Mutating a nanobody against a thioredoxin-like fold protein

Target, a thioredoxin-like fold domain-containing protein from Chloroflexota: MLPLRVYVSATCTVCKYTYELIERLRTIRPDYPVEVIDLDQDSSKRPAFVFGTPTYVVGETVIALGNPELSTLLAWLDHIARVSI

Starting nanobody: QVQLQESGGGLVQAGGSLRLSCAASERSLRLQYVGWFRQGPGKEREFAAAINWDFGDQYYADSVKGRFTISRDNDKNTVYLQMNSLKPDDTAVYYCAAIYLVTLTSDDFYYFRVYWGQGTQVTVSS

The two are predicted to dock like this:
């Protein structure tokens, strides 16, 4: 499975909710690899498809801008896992 | 079909100013962000600035904060980058980029696609 990458920054006021969402996701889907990338710690890691934070990405596909509902995120990960080989 | 047309590049002396424009041709798609990336000689393309289309939230790379200002004109479907206090290190091809919401087979599923302009050269002489 391609990992879920979540881009965050210190100026992102809603990113505390991002961390909470990720912890809930890890509880429900401990099998799905999740990587949190803080752009303030290493701005050279910003891909050309990240405009703002938080941004949720699988591979080079942006699946959410801002914090999605947990059920929506889970549905996306299930869909991606089924169709992404 | 999304097409992005940049304009406003050119040659300017250090300390000078330029204003870049990016006109987005597509008016019916769900535009989310428009921004600027730049690629200097021998360097990788890097983020410079972006604006959230609906809410106007602005994002800047540290290297341009306080000197560059991004703005939008909804009526013209156009984004501007005002570049002040230009330095030779700002020399680059500046690419407009836009990210649009793309719908899948249902309204409950979305993904996002990035489209790129052709680029406009900015050269800052010392």
């Amino acid at each position: 499975m391609l990992p879920l990458r979540v881009y965050v920054s210190a100026t992102c006021t809603v990113c505390k909710y991002t961390y909470e969402l990720i912890e809930r996701l890890r509880t429900i889907r401990p099998d799905y690899p999740v990587e949190v990338i803080d752009l303030d710690q290493d701005s050279s890691k910003r891909p050309a498809f990240v405009f703002g934070t938080p941004t949720y990405v699988v591979g080079e596909t942006v699946i959410a801008l801002g914090n999605p509902e947990l059920s929506t995120l889970l549905a996306w990960l299930d869909h991606i896992a089924r169709v992404s080989i | 079909q999304v097409q992005l047309q940049e304009s406003g590049g050119g040659l300017v002396q250090a300390g000078g100013s330029l204003r870049l424009s990016c006109a987005a041709s597509e008016r019916s798609l769900r535009l989310q962000y428009v921004g600027w990336f730049r690629q200097g000689p021998g360097k990788e393309r890097e983020f410079a600035a972006a604006i959230n289309w609906d809410f106007g939230d602005q994002y800047y790379a540290d290297s341009v904060k306080g000197r560059f200002t991004i703005s939008r004109d909804n009526d013209k479907n156009t984004v501007y980058l005002q570049m002040n206090s230009l330095k030779p290190d700002d020399t680059a091809v500046y690419y407009c980029a836009a990210i649009y919401l793309v719908t899948l087979t249902s309204d409950d599923f979305y993904y996002f696609r990035v489209y790129w302009g052709q680029g406009t050269q900015v050269t800052v002489s010392s």

The target site spans a loop (R46, A48 to T53), a strand (T61 to L65) and a helix face (A75, W76, H79). Numbering runs sequentially along each chain, without an antibody scheme. All structures and binding outcomes here are computed, and none has been measured. Each candidate mutates the incumbent, the best nanobody so far.

1. Q: In CDR3, I99 touches target F51, V62 and L65, while D107 has no steady contact. Estimate whether I99L with D107S improves, impairs or maintains binding.

A: It likely improves binding, and both mutations carry forward. L99 keeps F51 and L65, and S107 makes no steady contact. Binder Y110 loses its backbone hydrogen bond to target W76, and binder V114 leaves target F49. These contacts do not explain the gain.

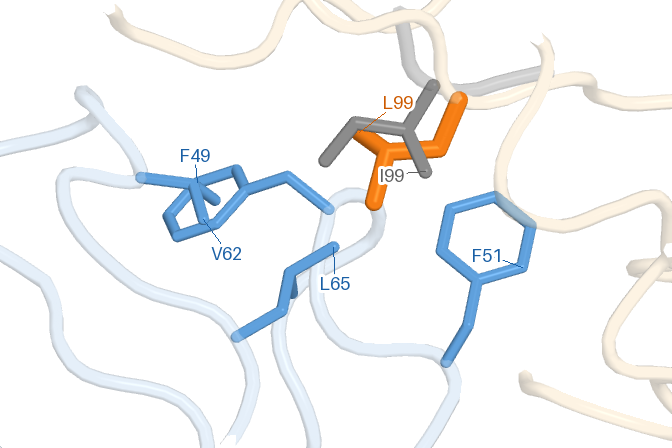
I99L near target F49, F51, V62 and L65, with the old side chain gray, the new one orange and target residues blue. Dashes in these pictures mark polar contacts in a single prediction; only those that persist from model to model count as bonds in the text.

2. Q: CDR2's Y59 rests on target G52. CDR3's F112 lies along target V62 to L65, hydrogen bonding backbone to backbone with V62. Does the Y59R, F112K variant lose affinity?

A: Yes, a large loss is predicted, and no reliable pose emerges. Both mutations put charges in place of packed rings, and lysine probably suits the nonpolar strand poorly.

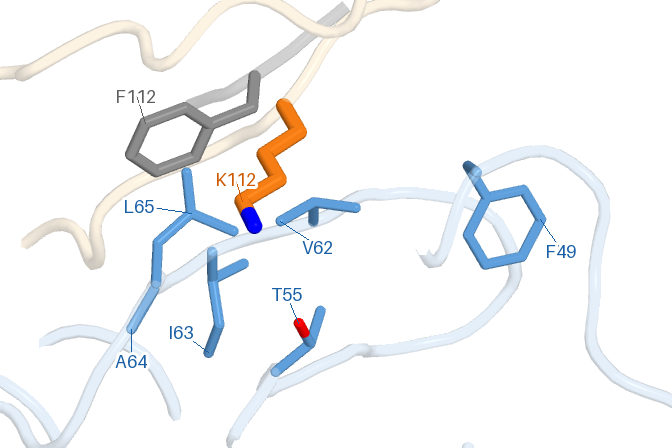
F112K laid onto the incumbent's pose, near target V62 to L65.

3. Q: In CDR1, Q32 touches target L65, and Y33 touches F51, G52 and L65. CDR3's A97 meets target F51. Comment on whether Q32V, Y33W and A97V together favour or disfavour binding.

A: They strongly disfavour it in the model, which cannot place the nanobody with confidence. Two larger side chains may crowd target F51.

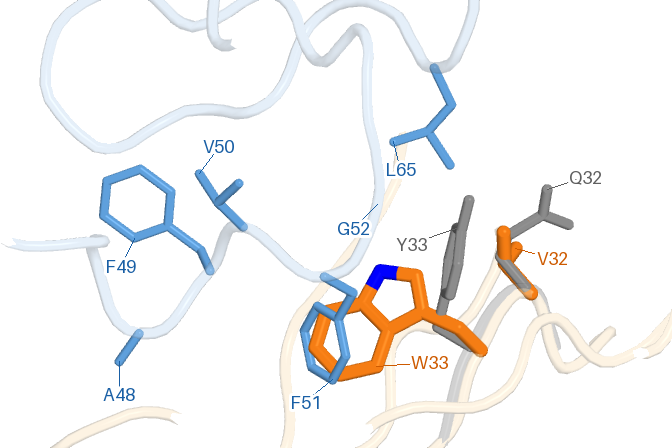
Y33W and Q32V laid onto the incumbent's pose, near target F51, G52 and L65.

4. Q: Binder Y33 and L99 both contact target F51 and L65, with Y33 also on G52. Up, down or flat: binding after Y33F and L99M?

A: Down, by prediction. Both positions keep their partners, and the two Y110 and V114 contacts lost in candidate 1 return. Contacts give no explanation, though the missing hydroxyl or methionine's flexibility might matter.

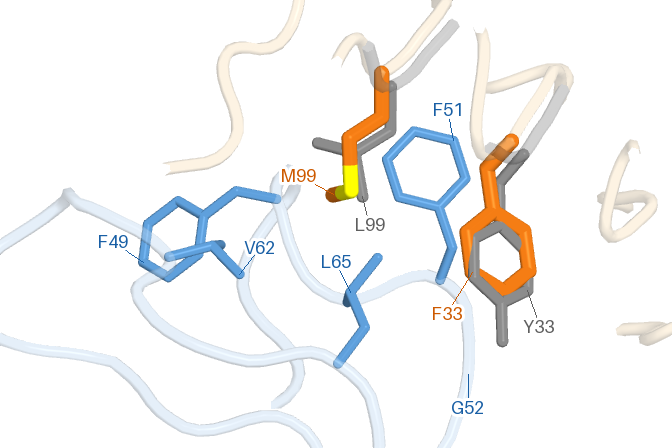
Y33F and L99M near target F51, G52 and L65.

5. Q: Binder Q32 and Y33 share target L65, and CDR3's F109 covers target A75, W76 and H79. I'm worried Q32W, Y33L and F109T might wreck binding. Should I be?

A: Yes, binding is predicted to worsen greatly, with no dependable pose. Removing rings from two separate patches while enlarging position 32 may spoil the fit.

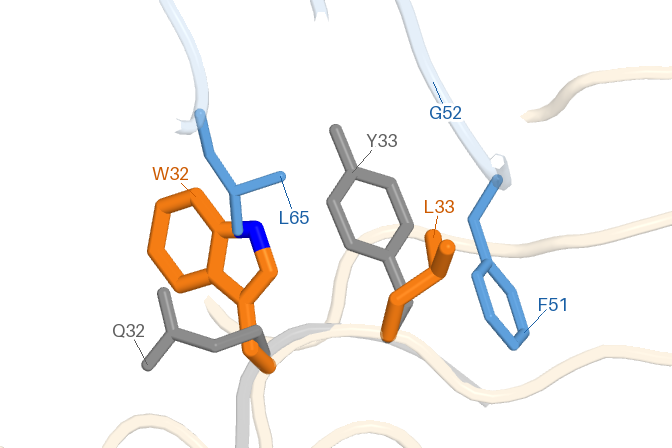
Y33L and Q32W laid onto the incumbent's pose, near target F51, G52 and L65.

6. Q: In CDR3, L104 now lacks a steady contact, F109 lies on the target helix, and V114 touches target F51. Were the binder to carry L104D, F109L and V114T, how would it fare?

A: Likely better than the incumbent, which it replaces. D104 has no steady partner, L109 holds target W76 and H79, T114 keeps F51, and binder Y110 regains its bond to W76. Making exposed position 104 polar could help, but the credit cannot be divided.

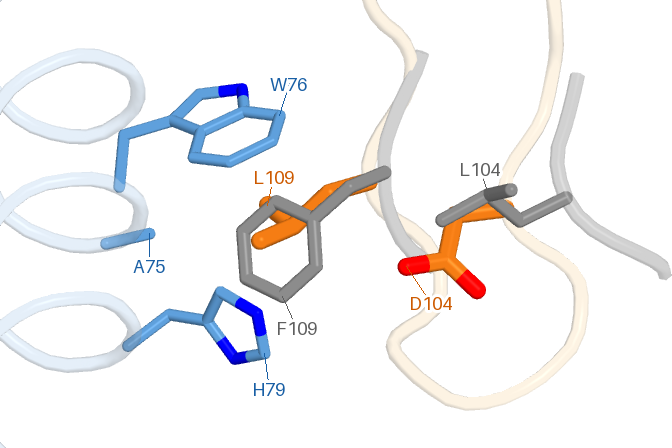
F109L and L104D near target A75, W76 and H79.

7. Q: Binder Y33 covers target F51, G52 and L65, and CDR3's Y111 touches target T61 and W76. Estimate whether Y33E with Y111G improves, impairs or maintains binding.

A: It likely impairs binding severely. E33 keeps F51 and L65 and hydrogen bonds to the G52 backbone, while G111 only grazes target V62 and W76. The new bond probably cannot repay two lost rings and a charge beside nonpolar residues.

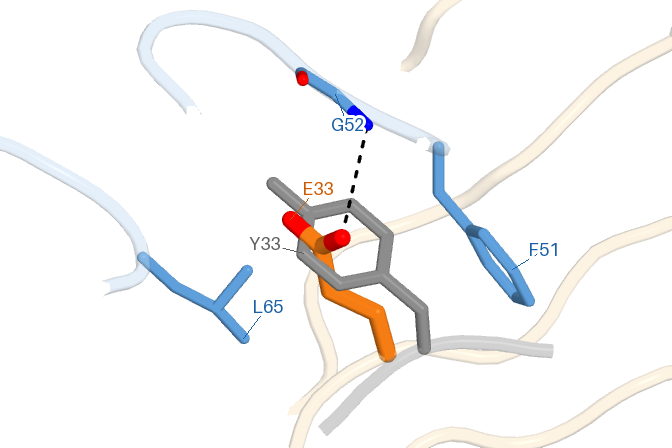
Y33E near target F51, G52 and L65.

8. Q: Binder Y111 touches target T61 and W76, and F112 runs along target V62 to L65. Does the Y111K, F112Y variant lose affinity?

A: No, it gains predicted affinity and becomes the incumbent. K111 keeps T61, and Y112 preserves the strand packing and backbone bond. Binder D104 now reaches target W76, while binder L109 trades H79 for A75. Tyrosine retains the ring, and lysine's long stem may suffice beside polar T61, but neither is tested alone.

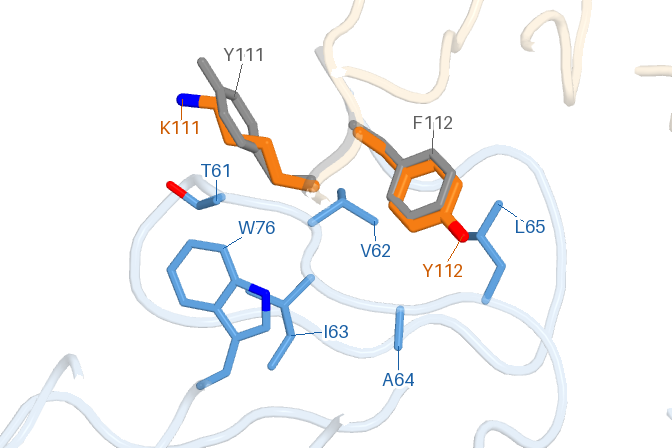
F112Y and Y111K near target T61 to L65 and W76.

9. Q: Binder Y59 rests on target G52, and L109 on target A75 and W76. Comment on whether Y59A with L109E favours or disfavours binding.

A: The pair is predicted to disfavour it heavily, and the pose becomes uncertain. Alanine probably leaves G52 uncovered, while glutamate brings charge to a nonpolar patch.

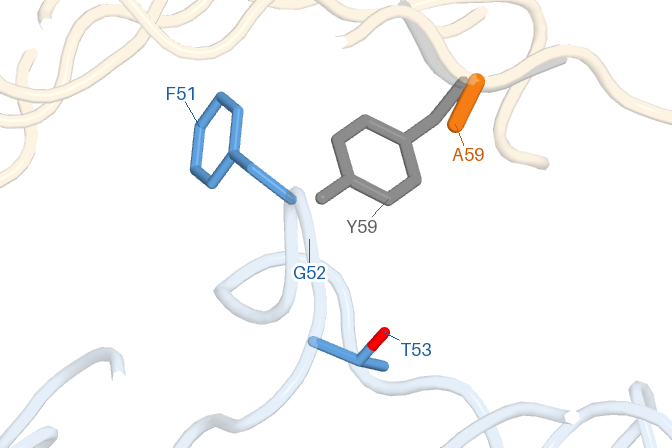
Y59A laid onto the incumbent's pose, near target F51, G52 and T53.

10. Q: Binder Q32 touches target L65. In CDR3, D108 has no steady partner and Y110 bonds through its backbone to target W76. Up, down or flat after Q32E, D108G and Y110T?

A: Down, in the computed comparison. E32 still touches L65, T110 keeps the bond, and G108 remains without a steady contact. The cause is unclear, but charge beside L65 or a floppier CDR3 could contribute.

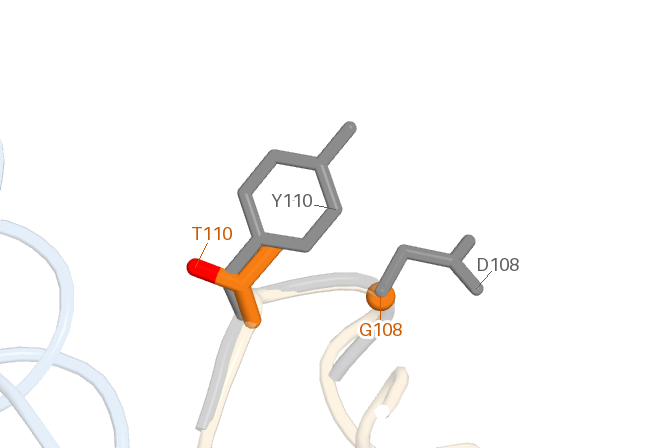
Y110T and D108G, with no target residue close enough to draw.

11. Q: Binder L99 sits against target F51 and L65, and CDR3's S106 grazes target H79. Should I worry that L99T and S106D might wreck binding?

A: Yes, a steep decline is expected. D106 still only brushes H79, and T99 scarcely reaches F51 or L65. Threonine seems too short and polar to fill that hydrophobic space.

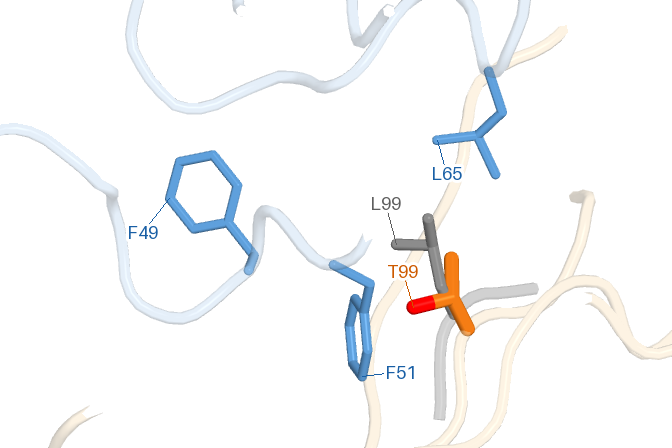
L99T near target F49, F51 and L65.

12. Q: CDR2's A50 and CDR3's T114 both touch target F51, and binder S106 skims target H79. How would a binder carrying A50M, S106Q and T114Y fare?

A: Likely far worse than the incumbent. M50 keeps F51 and Q106 skims H79, but Y114 moves to target F49, packing there and bonding to its backbone. Binder F47 and Y59 gain F51, while binder Q32, Y33 and F37 lose L65, G52 and F51 respectively. The added bulk appears to shift the fit around F51.

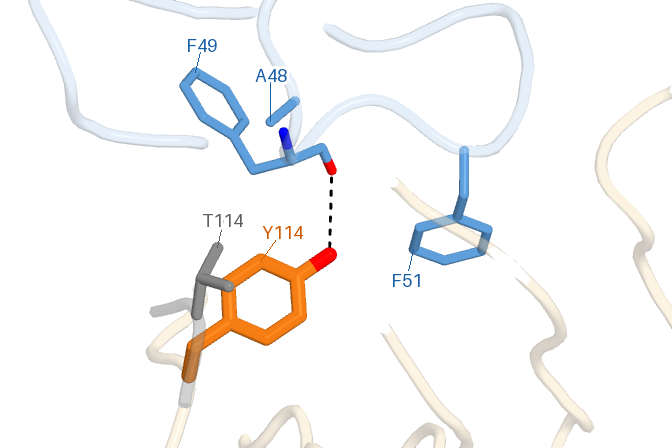
T114Y near target A48, F49 and F51.

13. Q: Binder Y59 contacts target G52, and T114 contacts target F51. Estimate whether Y59L with T114D improves, impairs or maintains binding.

A: It likely impairs binding greatly, leaving no trustworthy pose. Leucine may cover glycine less well than a flat ring does, and aspartate beside F51 could be costly to bury.

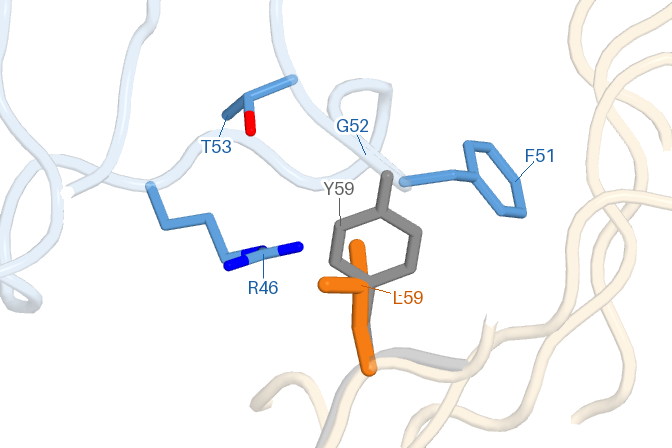
Y59L laid onto the incumbent's pose, near target F51, G52 and T53.

14. Q: Binder Q32 touches target L65, L99 touches F51 and L65, and Y110 makes its backbone bond to target W76. Does the Q32V, L99I, Y110W variant lose affinity?

A: Yes, predicted affinity falls sharply, and no pose is convincing. The starting nanobody docks with I99, so that reversion alone is an unlikely explanation. Q32V also appears in candidate 3, making it a suspect.

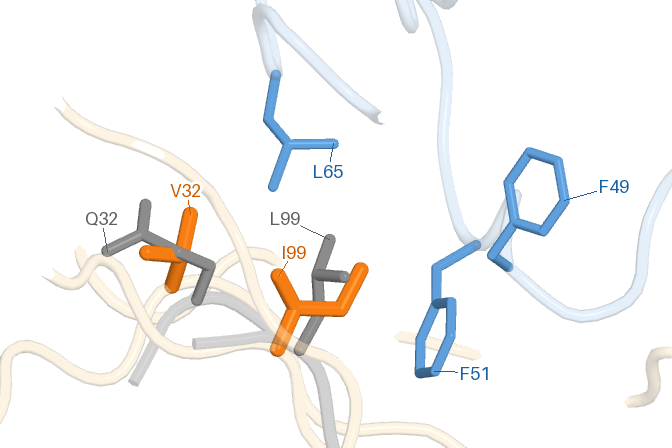
L99I and Q32V near target F49, F51 and L65.

15. Q: Binder L109 meets target A75 and W76, and Y112 lines target V62 to L65. Comment on whether L109I with Y112G favours or disfavours binding.

A: It is expected to disfavour binding strongly, and the model settles on no clear pose. Glycine removes the ring covering the strand and may loosen the backbone pairing with V62.

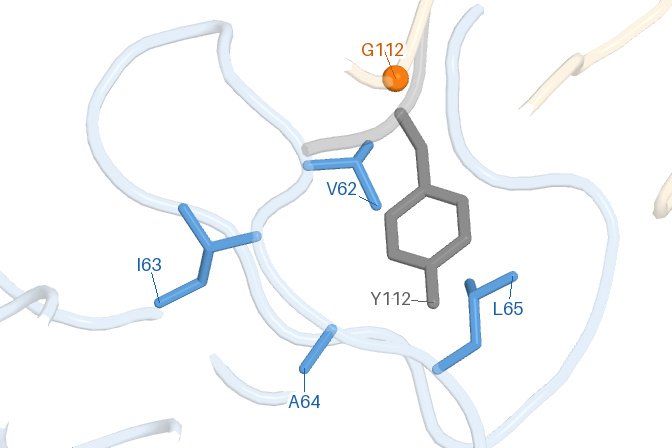
Y112G laid onto the incumbent's pose, near target V62 to L65.

16. Q: Binder S107 now packs against target H79, and Y110 bonds through its backbone to target W76. Up, down or flat after S107D and Y110F?

A: Down, by prediction. F110 keeps the bond, but D107 only grazes H79. Binder L109 gains H79, and binder D104 loses W76. Together with candidate 1, this suggests serine suits position 107 better than aspartate, though neither comparison isolates it.

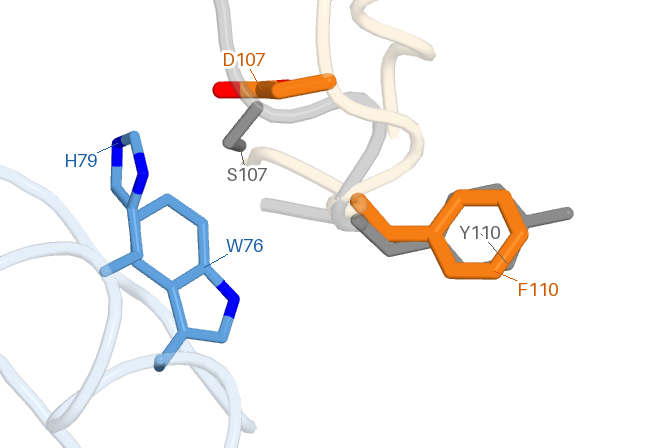
Y110F and S107D near target W76 and H79.

The overall best is candidate 8, carrying I99L, L104D, D107S, F109L, Y111K, F112Y and V114T. It has a confidently modelled interface and is predicted to bind far better than the start.

Final nanobody: QVQLQESGGGLVQAGGSLRLSCAASERSLRLQYVGWFRQGPGKEREFAAAINWDFGDQYYADSVKGRFTISRDNDKNTVYLQMNSLKPDDTAVYYCAALYLVTDTSSDLYKYRTYWGQGTQVTVSS

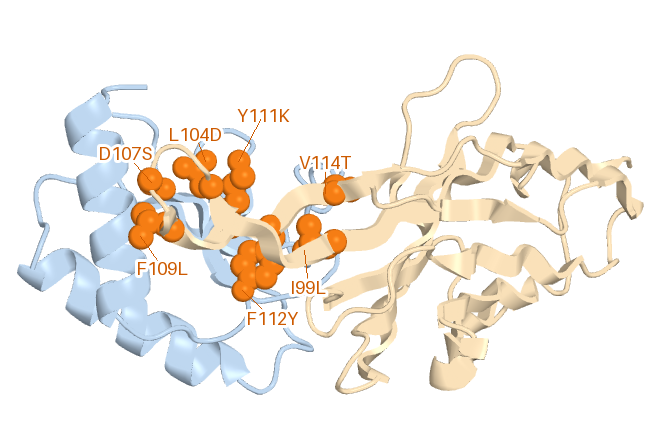
The final complex, with the target pale blue, the binder pale orange and side chains that differ from the start as orange spheres.

The predictions favour a close, largely hydrophobic fit around target F51 and L65: tyrosine at binder position 33, leucine at 99, and small residues at 50, 97 and 114. Binder Y59 covers target G52, while framework F37, F47 and W116 meet the same target loop. The target strand calls for an aromatic residue at binder 112, paired backbone to backbone with V62. The helix accepts leucine at binder 109 and serine at 107, alongside the backbone bond from Y110 to target W76.

Charge appears tolerated at binder 104 and 111. Since mutations always come in groups, the cautions are inferences: avoid charge at 33, 109, 112 or 114, extra bulk around target F51, a short polar residue at 99, and replacing Q32 or stripping the rings from 33, 59 or 112.